The starting design is a nanobody directed at a DUF6916 domain-containing protein from an Acidobacteriota bacterium. It meets the target with framework residues as well as all three CDR loops. Every statement about binding here rests on a prediction: structures and outcomes alike are computed, not measured.

Target: MLDQLTIETFEPLVGTTFWLHTQDETGRRKIQLRLERAAKVMESEAAHLPRNPFSLYFLGPGSIYLEQKIYHLTQEDAFPEGLDIFLVPISKEANGYQYEAVFV

Starting nanobody: QVQLQESGGGLVQAGGSLRLSCAASGSTSGFYIMGWYRQAPGKEREFVAAIFLGGATRYADSVKGRFTISRDNAKNTVYLQMNSLKPEDTAVYYCAVLLRENPFGMYWGQGTQVTVSS

Co-folded model of the target and the binder:
């Protein structure tokens, strides 16, 4: 389950493509997200938690804004069946929208 | 029950080479990821290298060009060839795997010490 994931599972995947699976008026869509970074949260905030929390940062296209919600993401090498990940838009960059997934 | 056994660590002079091995057992469907991580005293564990089921590899920038990861799927064994070793490579090296049948958490070996003397 998602509560068993740790930052080490994602570290080898930094720089790889994740596919976000969604649906619009024309049917099913795949939106390309690049995993840009995995980062640990400060240890002082993690002392009472069952795992060390971490965040994943994804970059998506600037042509598509993804609202805060749970999305189904696949990754070809490690998660071909996918994970349901809560994404939060956190900024608009020159080359797209950035999103954060927090794992606590 | 997944079991990982690392071997091949030891003491080596700077510029030398070592080959680490990790034999994995207990998976019913194999491993999406087989990888190596390391932890030096007083530092956080860090990623070193990984090989995916399809053969693609990833390396930390600090080891690119010096370390090579490979796997033998018939033996469920992953190897780390470490060349041009530096004192800053000194650490406990851990094998870790992500199971295909339960891809939510990694399983970890007990670690093997690598010490690079100047």
């Amino acid at each position: 389950m998602l509560d068993q994931l740790t930052i080490e599972t994602f570290e080898p995947l930094v720089g790889t493509t994740f596919w976000l699976h969604t649906q619009d008026e024309t049917g099913r869509r795949k939106i390309q997200l690049r995993l840009e970074r995995a980062a640990k949260v400060m240890e002082s905030e993690a002392a009472h938690l069952p795992r060390n929390p971490f965040s994943l940062y994804f970059l998506g296209p600037g042509s598509i804004y993804l609202e805060q919600k749970i999305y189904h993401l696949t990754q070809e090498d490690a998660f071909p069946e996918g994970l349901d990940i809560f994404l939060v838009p956190i900024s608009k960059e020159a080359n797209g929208y950035q999103y954060e997934a927090v794992f606590v | 029950q997944v079991q990982l056994q690392e071997s091949g660590g030891g003491l080596v002079q700077a510029g030398g080479s070592l080959r680490l091995s990790c034999a994995a057992s207990g998976s019913t469907s194999g491993f999406y990821i087989m990888g190596w991580y390391r932890q030096a005293p007083g530092k956080e564990r860090e990623f070193v290298a990984a090989i995916f089921l399809g053969g693609a590899t990833r390396y930390a920038d600090s080891v690119k060009g010096r370390f090579t990861i490979s796997r033998d799927n018939a033996k469920n064994t992953v190897y780390l060839q470490m060349n041009s070793l530096k004192p800053e490579d000194t650490a406990v090296y851990y094998c870790a795997v992500l199971l295909r049948e339960n891809p939510f958490g990694m399983y970890w070996g007990q670690g093997t010490q690598v010490t690079v003397s100047s």

Numbering runs sequentially along each chain, without an antibody scheme. Nanobody Phe47, Ala50 and Phe52 gather around the target's helical Pro12. Framework Tyr37 and Trp108 rest on target Glu8, and Glu44 forms a salt bridge with target Lys40. In CDR1, Tyr32 and Ile33 lean on the target loop containing Ala78, while CDR3's Phe104 lies against target Met1 and Leu83.

Each trial mutates the incumbent, the best nanobody so far, and is compared with it.

## Trial 1

Tyrosine 32 becomes leucine, phenylalanine 52 valine and arginine 58 asparagine. Predicted affinity is much lower. Leu32 loses target Pro80, and Val52 loses target Pro12 and Leu13. Asn58 gains hydrogen bonds to the target backbone at Pro12 and Val14, but these apparently cannot offset the lost packing.

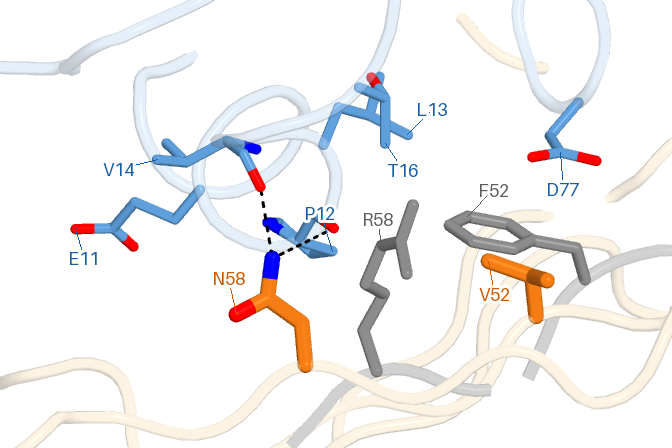
Arginine 58 to asparagine and phenylalanine 52 to valine near target Pro12, Leu13 and Asp77, with old side chains gray, new ones orange and target residues blue. Dashes in these pictures mark polar contacts in a single prediction; the text counts only contacts that most of the models share.

## Trial 2

Changing phenylalanine 52 to tyrosine, leucine 98 to phenylalanine and glycine 105 to threonine is expected to hurt badly. The model no longer places the nanobody reliably. All three mutations add bulk, so crowding is plausible, though none can be singled out.

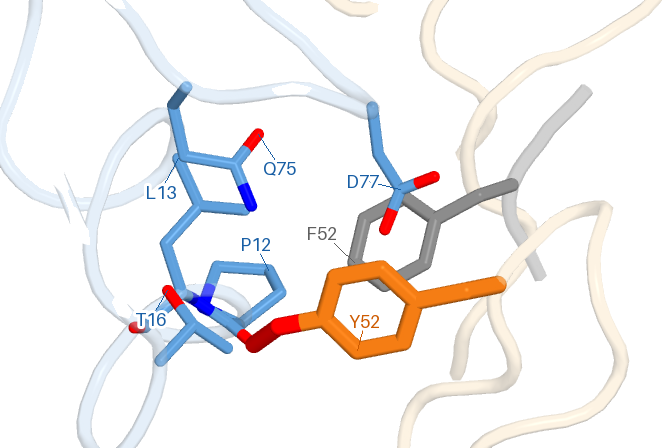
Phenylalanine 52 to tyrosine, with target Pro12, Leu13 and Asp77.

## Trial 3

Arginine 58 to serine, in CDR2, is predicted to boost binding. The long arginine only grazes target Pro12 and Thr16, whereas serine sits against Pro12 and hydrogen-bonds to its backbone. A short polar side chain seems well matched to this nearby backbone. Ser58 enters the incumbent.

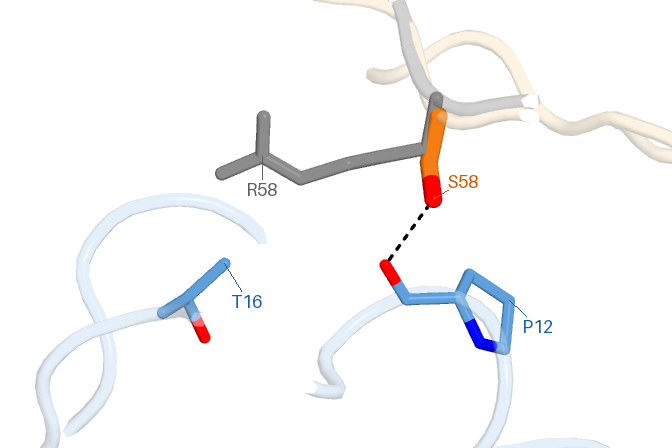
Arginine 58 to serine, beside target Pro12 and Thr16.

## Trial 4

With phenylalanine 52 to isoleucine, leucine 98 to lysine and phenylalanine 104 to leucine, the modelled interaction gets far weaker. No dependable arrangement emerges. The original residues all make hydrophobic contacts, and disturbing them together may remove too much support.

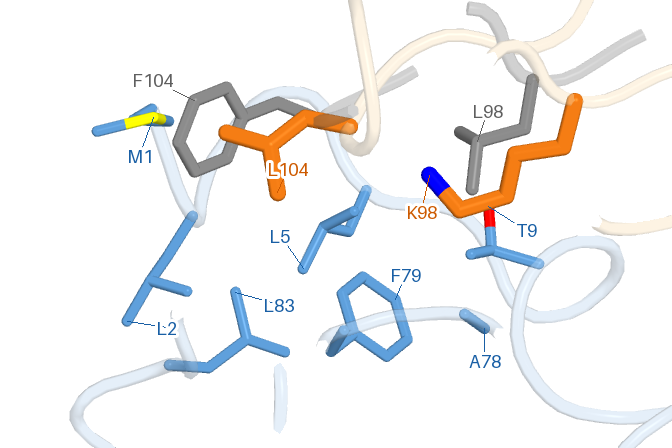
Phenylalanine 104 to leucine and leucine 98 to lysine, near target Met1, Thr9, Phe79 and Leu83.

## Trial 5

Tyrosine 32 goes to glycine, phenylalanine 104 to tyrosine and methionine 106 to leucine. Predicted binding is essentially unchanged. Tyr104 and Leu106 preserve their predecessors' contacts. Gly32 gives up target Ala78 and Pro80, but new packing elsewhere, including nanobody Pro103 on target Phe79, may compensate. The incumbent stays.

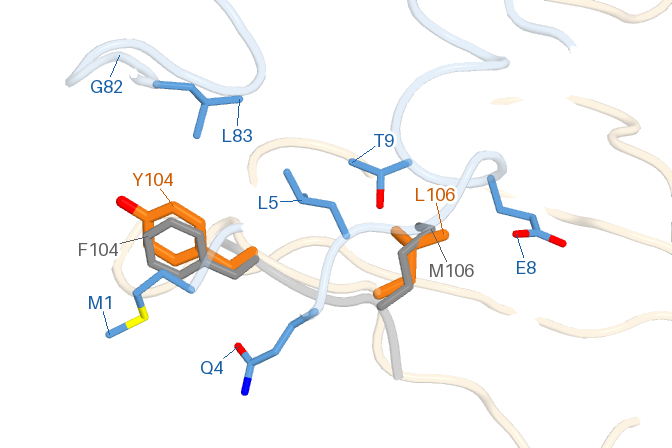
Phenylalanine 104 to tyrosine and methionine 106 to leucine, with target Met1, Glu8, Thr9 and Leu83.

## Trial 6

Mutating leucine 98 to lysine, proline 103 to serine and phenylalanine 104 to isoleucine is predicted to diminish binding. Lys98 keeps leucine's packing and adds a hydrogen bond to target Ala78's backbone. However, Ser103 loses touch with the target, and Ile104 loses both target Leu83 and the backbone hydrogen bond to target Leu5, which may outweigh that gain.

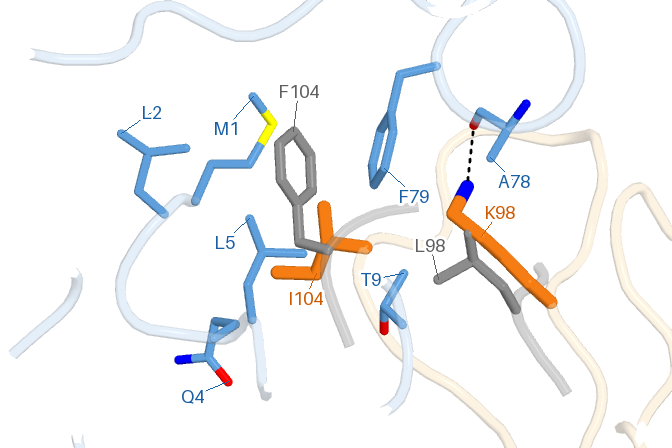
Phenylalanine 104 to isoleucine and leucine 98 to lysine, near target Met1, Leu5 and Ala78.

## Trial 7

Serine 58 becomes threonine, phenylalanine 104 leucine and methionine 106 proline. Predicted binding is sharply reduced. Thr58 keeps serine's hydrogen bond, but Leu104 retains only target Met1, Pro106 loses target Thr9, and the nanobody shifts. Proline constrains the backbone, so reshaping of CDR3 may contribute.

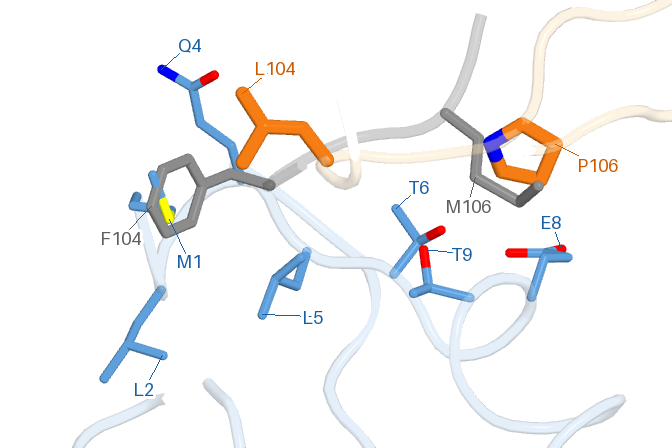
Phenylalanine 104 to leucine and methionine 106 to proline, with target Met1, Leu5, Glu8 and Thr9.

## Trial 8

Serine 58 to glycine is expected to hurt. Without a side chain, the position loses both its packing on target Pro12 and the hydrogen bond. This suggests that serine contributes something of its own beyond being smaller than arginine.

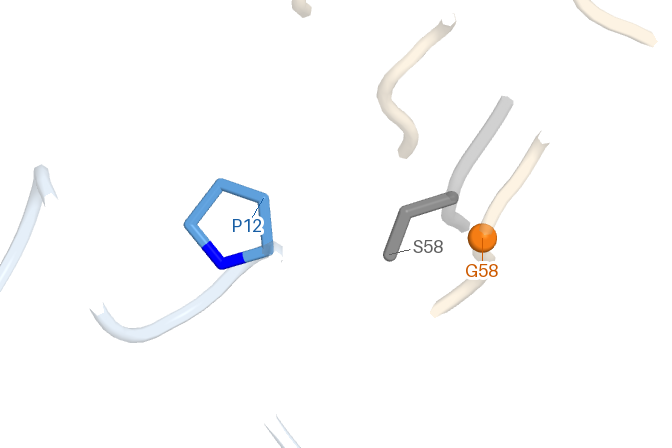
Serine 58 to glycine, beside target Pro12.

## Trial 9

After tyrosine 32 to phenylalanine, serine 58 to alanine and glycine 105 to aspartate, predicted affinity is far lower. Phe32 trades target Ala78 for Asp77, and Ala58 touches target Pro12 without a hydrogen bond. Asp105 only brushes target Gln4, while neighboring Phe104 loses its backbone bond to target Leu5. The damage may be cumulative.

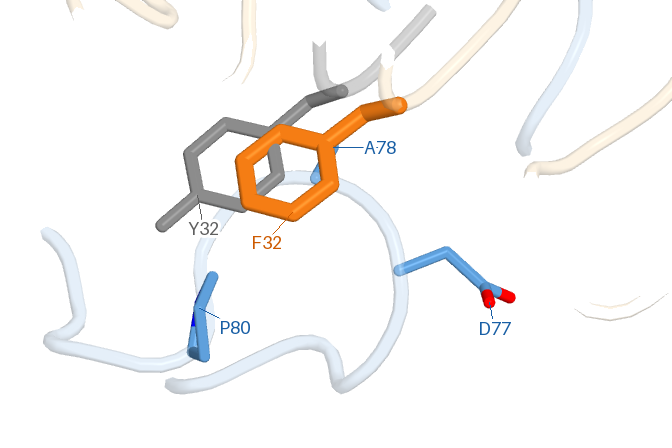
Tyrosine 32 to phenylalanine, with target Asp77, Ala78 and Pro80.

## Trial 10

Serine 58 to threonine, leucine 98 to valine and phenylalanine 104 to tyrosine make the modelled interaction much weaker. Thr58 preserves serine's contacts, but the shorter Val98 loses target Phe79 and scarcely reaches Thr9. Tyr104 still packs well, though without the backbone hydrogen bond. Its tolerance in trial 5 casts some suspicion on the other two mutations.

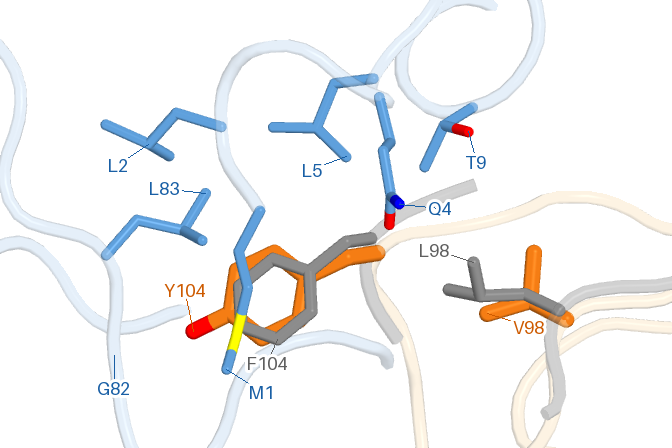
Phenylalanine 104 to tyrosine and leucine 98 to valine, near target Met1, Leu5, Thr9 and Leu83.

## Trial 11

Tyrosine 32 to asparagine leaves predicted binding about the same. Packing on target Ala78 and Pro80 gives way to a hydrogen bond with target Asp77's backbone. The aromatic ring thus appears dispensable, but the incumbent keeps Tyr32.

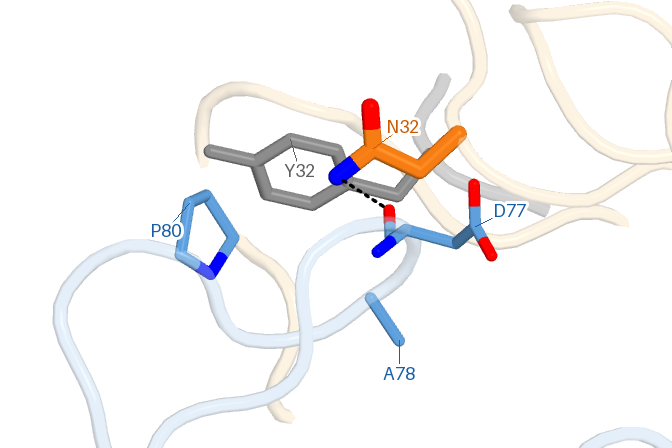
Tyrosine 32 to asparagine, beside target Asp77, Ala78 and Pro80.

## Trial 12

Phenylalanine 52 goes to tyrosine, alanine 56 to lysine and leucine 98 to glycine. The combination is predicted to diminish binding greatly. Lys56 forms a salt bridge with target Asp77, but Tyr52 loses target Pro12, and Gly98 abandons target Thr9 and Phe79. An added charge pair seems insufficient to replace that packing.

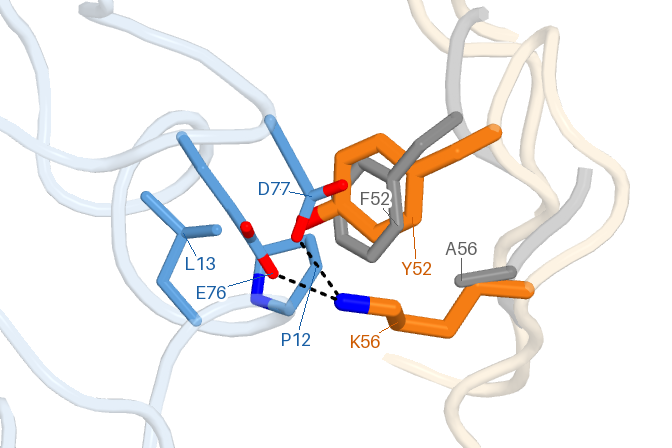
Phenylalanine 52 to tyrosine and alanine 56 to lysine, near target Pro12, Leu13 and Asp77.

## Trial 13

Phenylalanine 52 to tryptophan is expected to hurt severely. This mutation alone leaves the nanobody's placement uncertain. Phenylalanine fits among target Pro12, Leu13 and Asp77, and tryptophan's double ring is probably too large for that space.

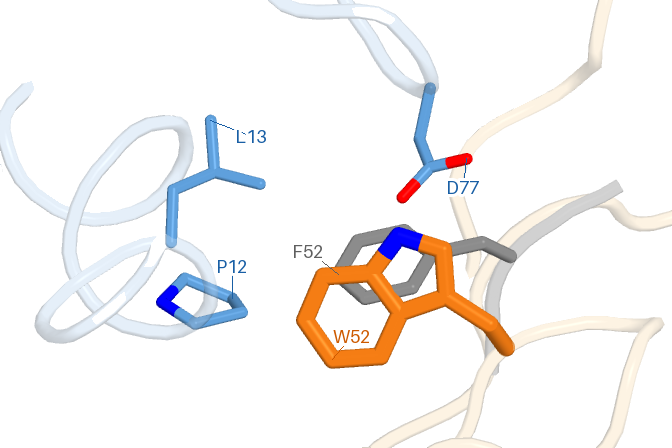
Phenylalanine 52 to tryptophan, with target Pro12, Leu13 and Asp77.

## Trial 14

With serine 58 to aspartate, predicted affinity is much lower, and no convincing complex forms. Unlike serine, charged aspartate cannot donate a side-chain hydrogen bond to a backbone carbonyl. Repulsion from nearby target Glu11 may add to the cost.

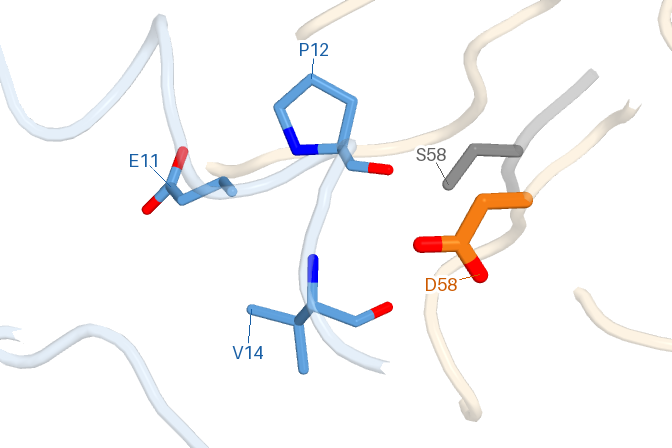
Serine 58 to aspartate, near target Glu11, Pro12 and Val14.

## Trial 15

Tyrosine 32 becomes arginine, leucine 53 serine and alanine 56 serine. Predicted binding is improved. Arg32 still packs against target Ala78, now hydrogen-bonds to its backbone, and forms a salt bridge with target Glu81. Both serines only skim target Asp77. A long, positive side chain plausibly suits this acidic loop, although its effect is not isolated. All three mutations carry forward.

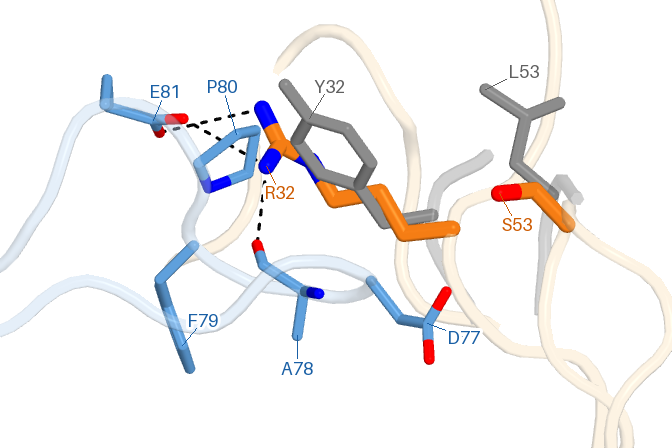
Tyrosine 32 to arginine and leucine 53 to serine, with target Asp77, Ala78 and Glu81.

## Trial 16

The modelled interaction gets far weaker with arginine 32 to glutamate, isoleucine 33 to leucine and serine 58 to glutamine. Glu32 loses the bonds to target Ala78 and Glu81, and its negative charge probably disfavors this loop. Leu33 and Gln58 both rest on target Pro12, but serine's hydrogen bond is gone.

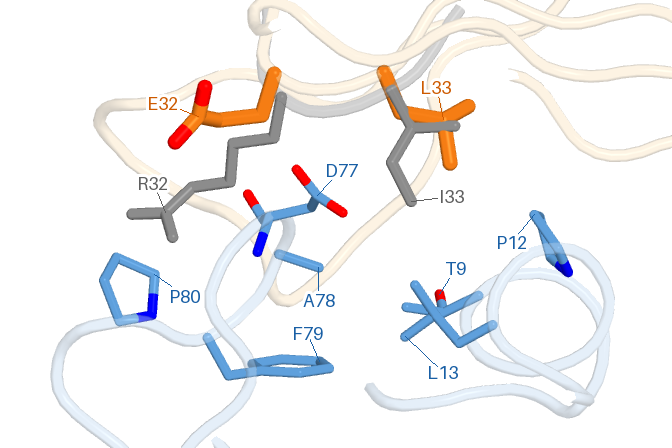
Arginine 32 to glutamate and isoleucine 33 to leucine, near target Pro12, Asp77 and Ala78.

## Trial 17

Arginine 32 returns to tyrosine, alongside isoleucine 33 to valine and phenylalanine 52 to tyrosine. Predicted binding is greatly reduced, with no reliable placement to inspect. Tyr32 cannot make arginine's salt bridge, but earlier incumbents accommodate it. Tyr52 recurs in sharply weakened designs, making it a suspect, though it is never tested alone.

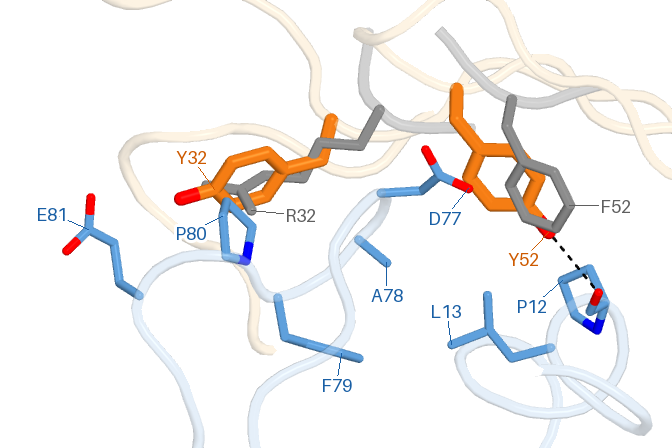
Arginine 32 to tyrosine and phenylalanine 52 to tyrosine, with target Pro12, Asp77 and Glu81.

## Trial 18

Changing phenylalanine 52 to leucine, asparagine 102 to serine and glycine 105 to histidine is expected to help. Leu52 gives up target Pro12 but keeps Leu13 and Asp77. Nanobody Ser53 and the backbone of Gly54 now hydrogen-bond to Asp77, perhaps because the smaller leucine lets CDR2 settle closer. Ser102 and His105 make no lasting target contact, so their role is unclear. All three join the incumbent.

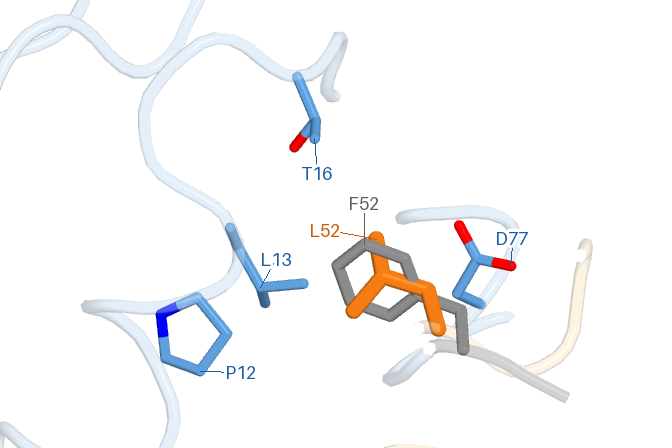
Phenylalanine 52 to leucine, beside target Pro12, Leu13 and Asp77.

## Trial 19

Methionine 106 to serine is predicted to diminish binding substantially. Methionine only grazes target Glu8 and Thr9, and serine only Thr9, while nanobody Arg32 loses its hydrogen bond to target Ala78. These small changes hardly explain so large a drop. Methionine may help support CDR3's shape.

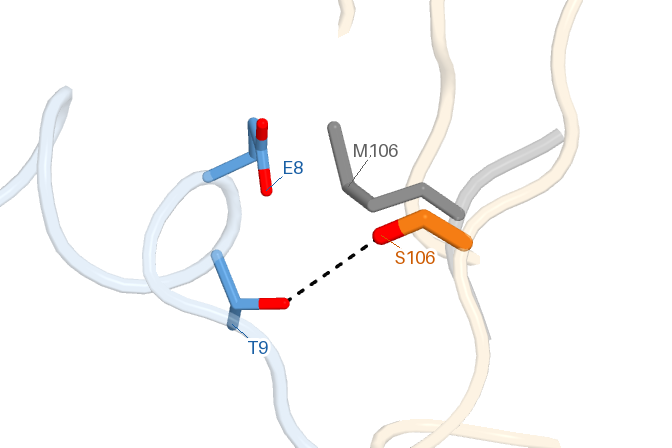
Methionine 106 to serine, near target Glu8 and Thr9.

## The final design

The best design is the incumbent from trial 18. It carries Arg32, Leu52, Ser53, Ser56, Ser58, Ser102 and His105. Its interface is confidently modelled, and its predicted affinity is far higher than the starting nanobody's.

Final nanobody: QVQLQESGGGLVQAGGSLRLSCAASGSTSGFRIMGWYRQAPGKEREFVAAILSGGSTSYADSVKGRFTISRDNAKNTVYLQMNSLKPEDTAVYYCAVLLRESPFHMYWGQGTQVTVSS

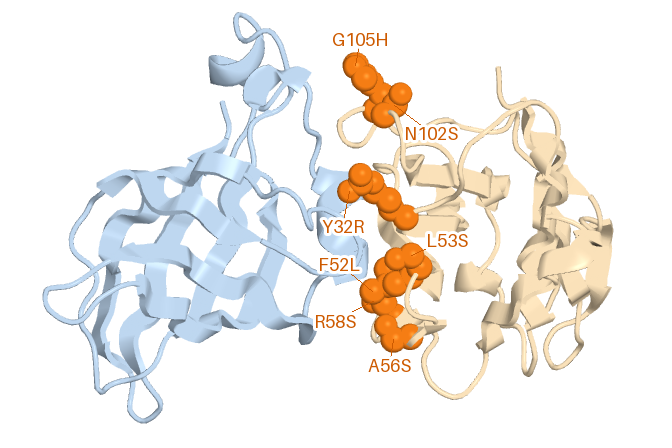
The whole final complex, with the target pale blue, the nanobody pale orange and side chains that differ from the start as orange spheres.

The predictions favor hydrophobic packing with short or well-placed polar groups around it. At the target's Pro12 helix, that means nanobody Phe47 and Ala50, with a small, neutral hydrogen-bond donor at 58. Serine has the clearest support there, beating arginine, glycine and aspartate in single comparisons.

Against the target's acidic loop, the favored arrangement has Arg32 reaching Glu81, a moderately sized hydrophobic residue at 52, and Ser53 and Gly54 bonding to Asp77. These gains come from combined mutations, so individual credit remains uncertain.

Near the target's N-terminus, the predictions support keeping Leu98 against target Thr9, an aromatic ring at 104 against target Met1 and Leu83, and methionine or possibly leucine at 106. Framework Tyr37, Glu44 and Trp108 also hold the target, though none is tested. The predictions argue against tryptophan at 52, aspartate or glycine at 58 and serine at 106, and more tentatively against tyrosine at 52, negative charge at 32 and shortening the side chain at 98.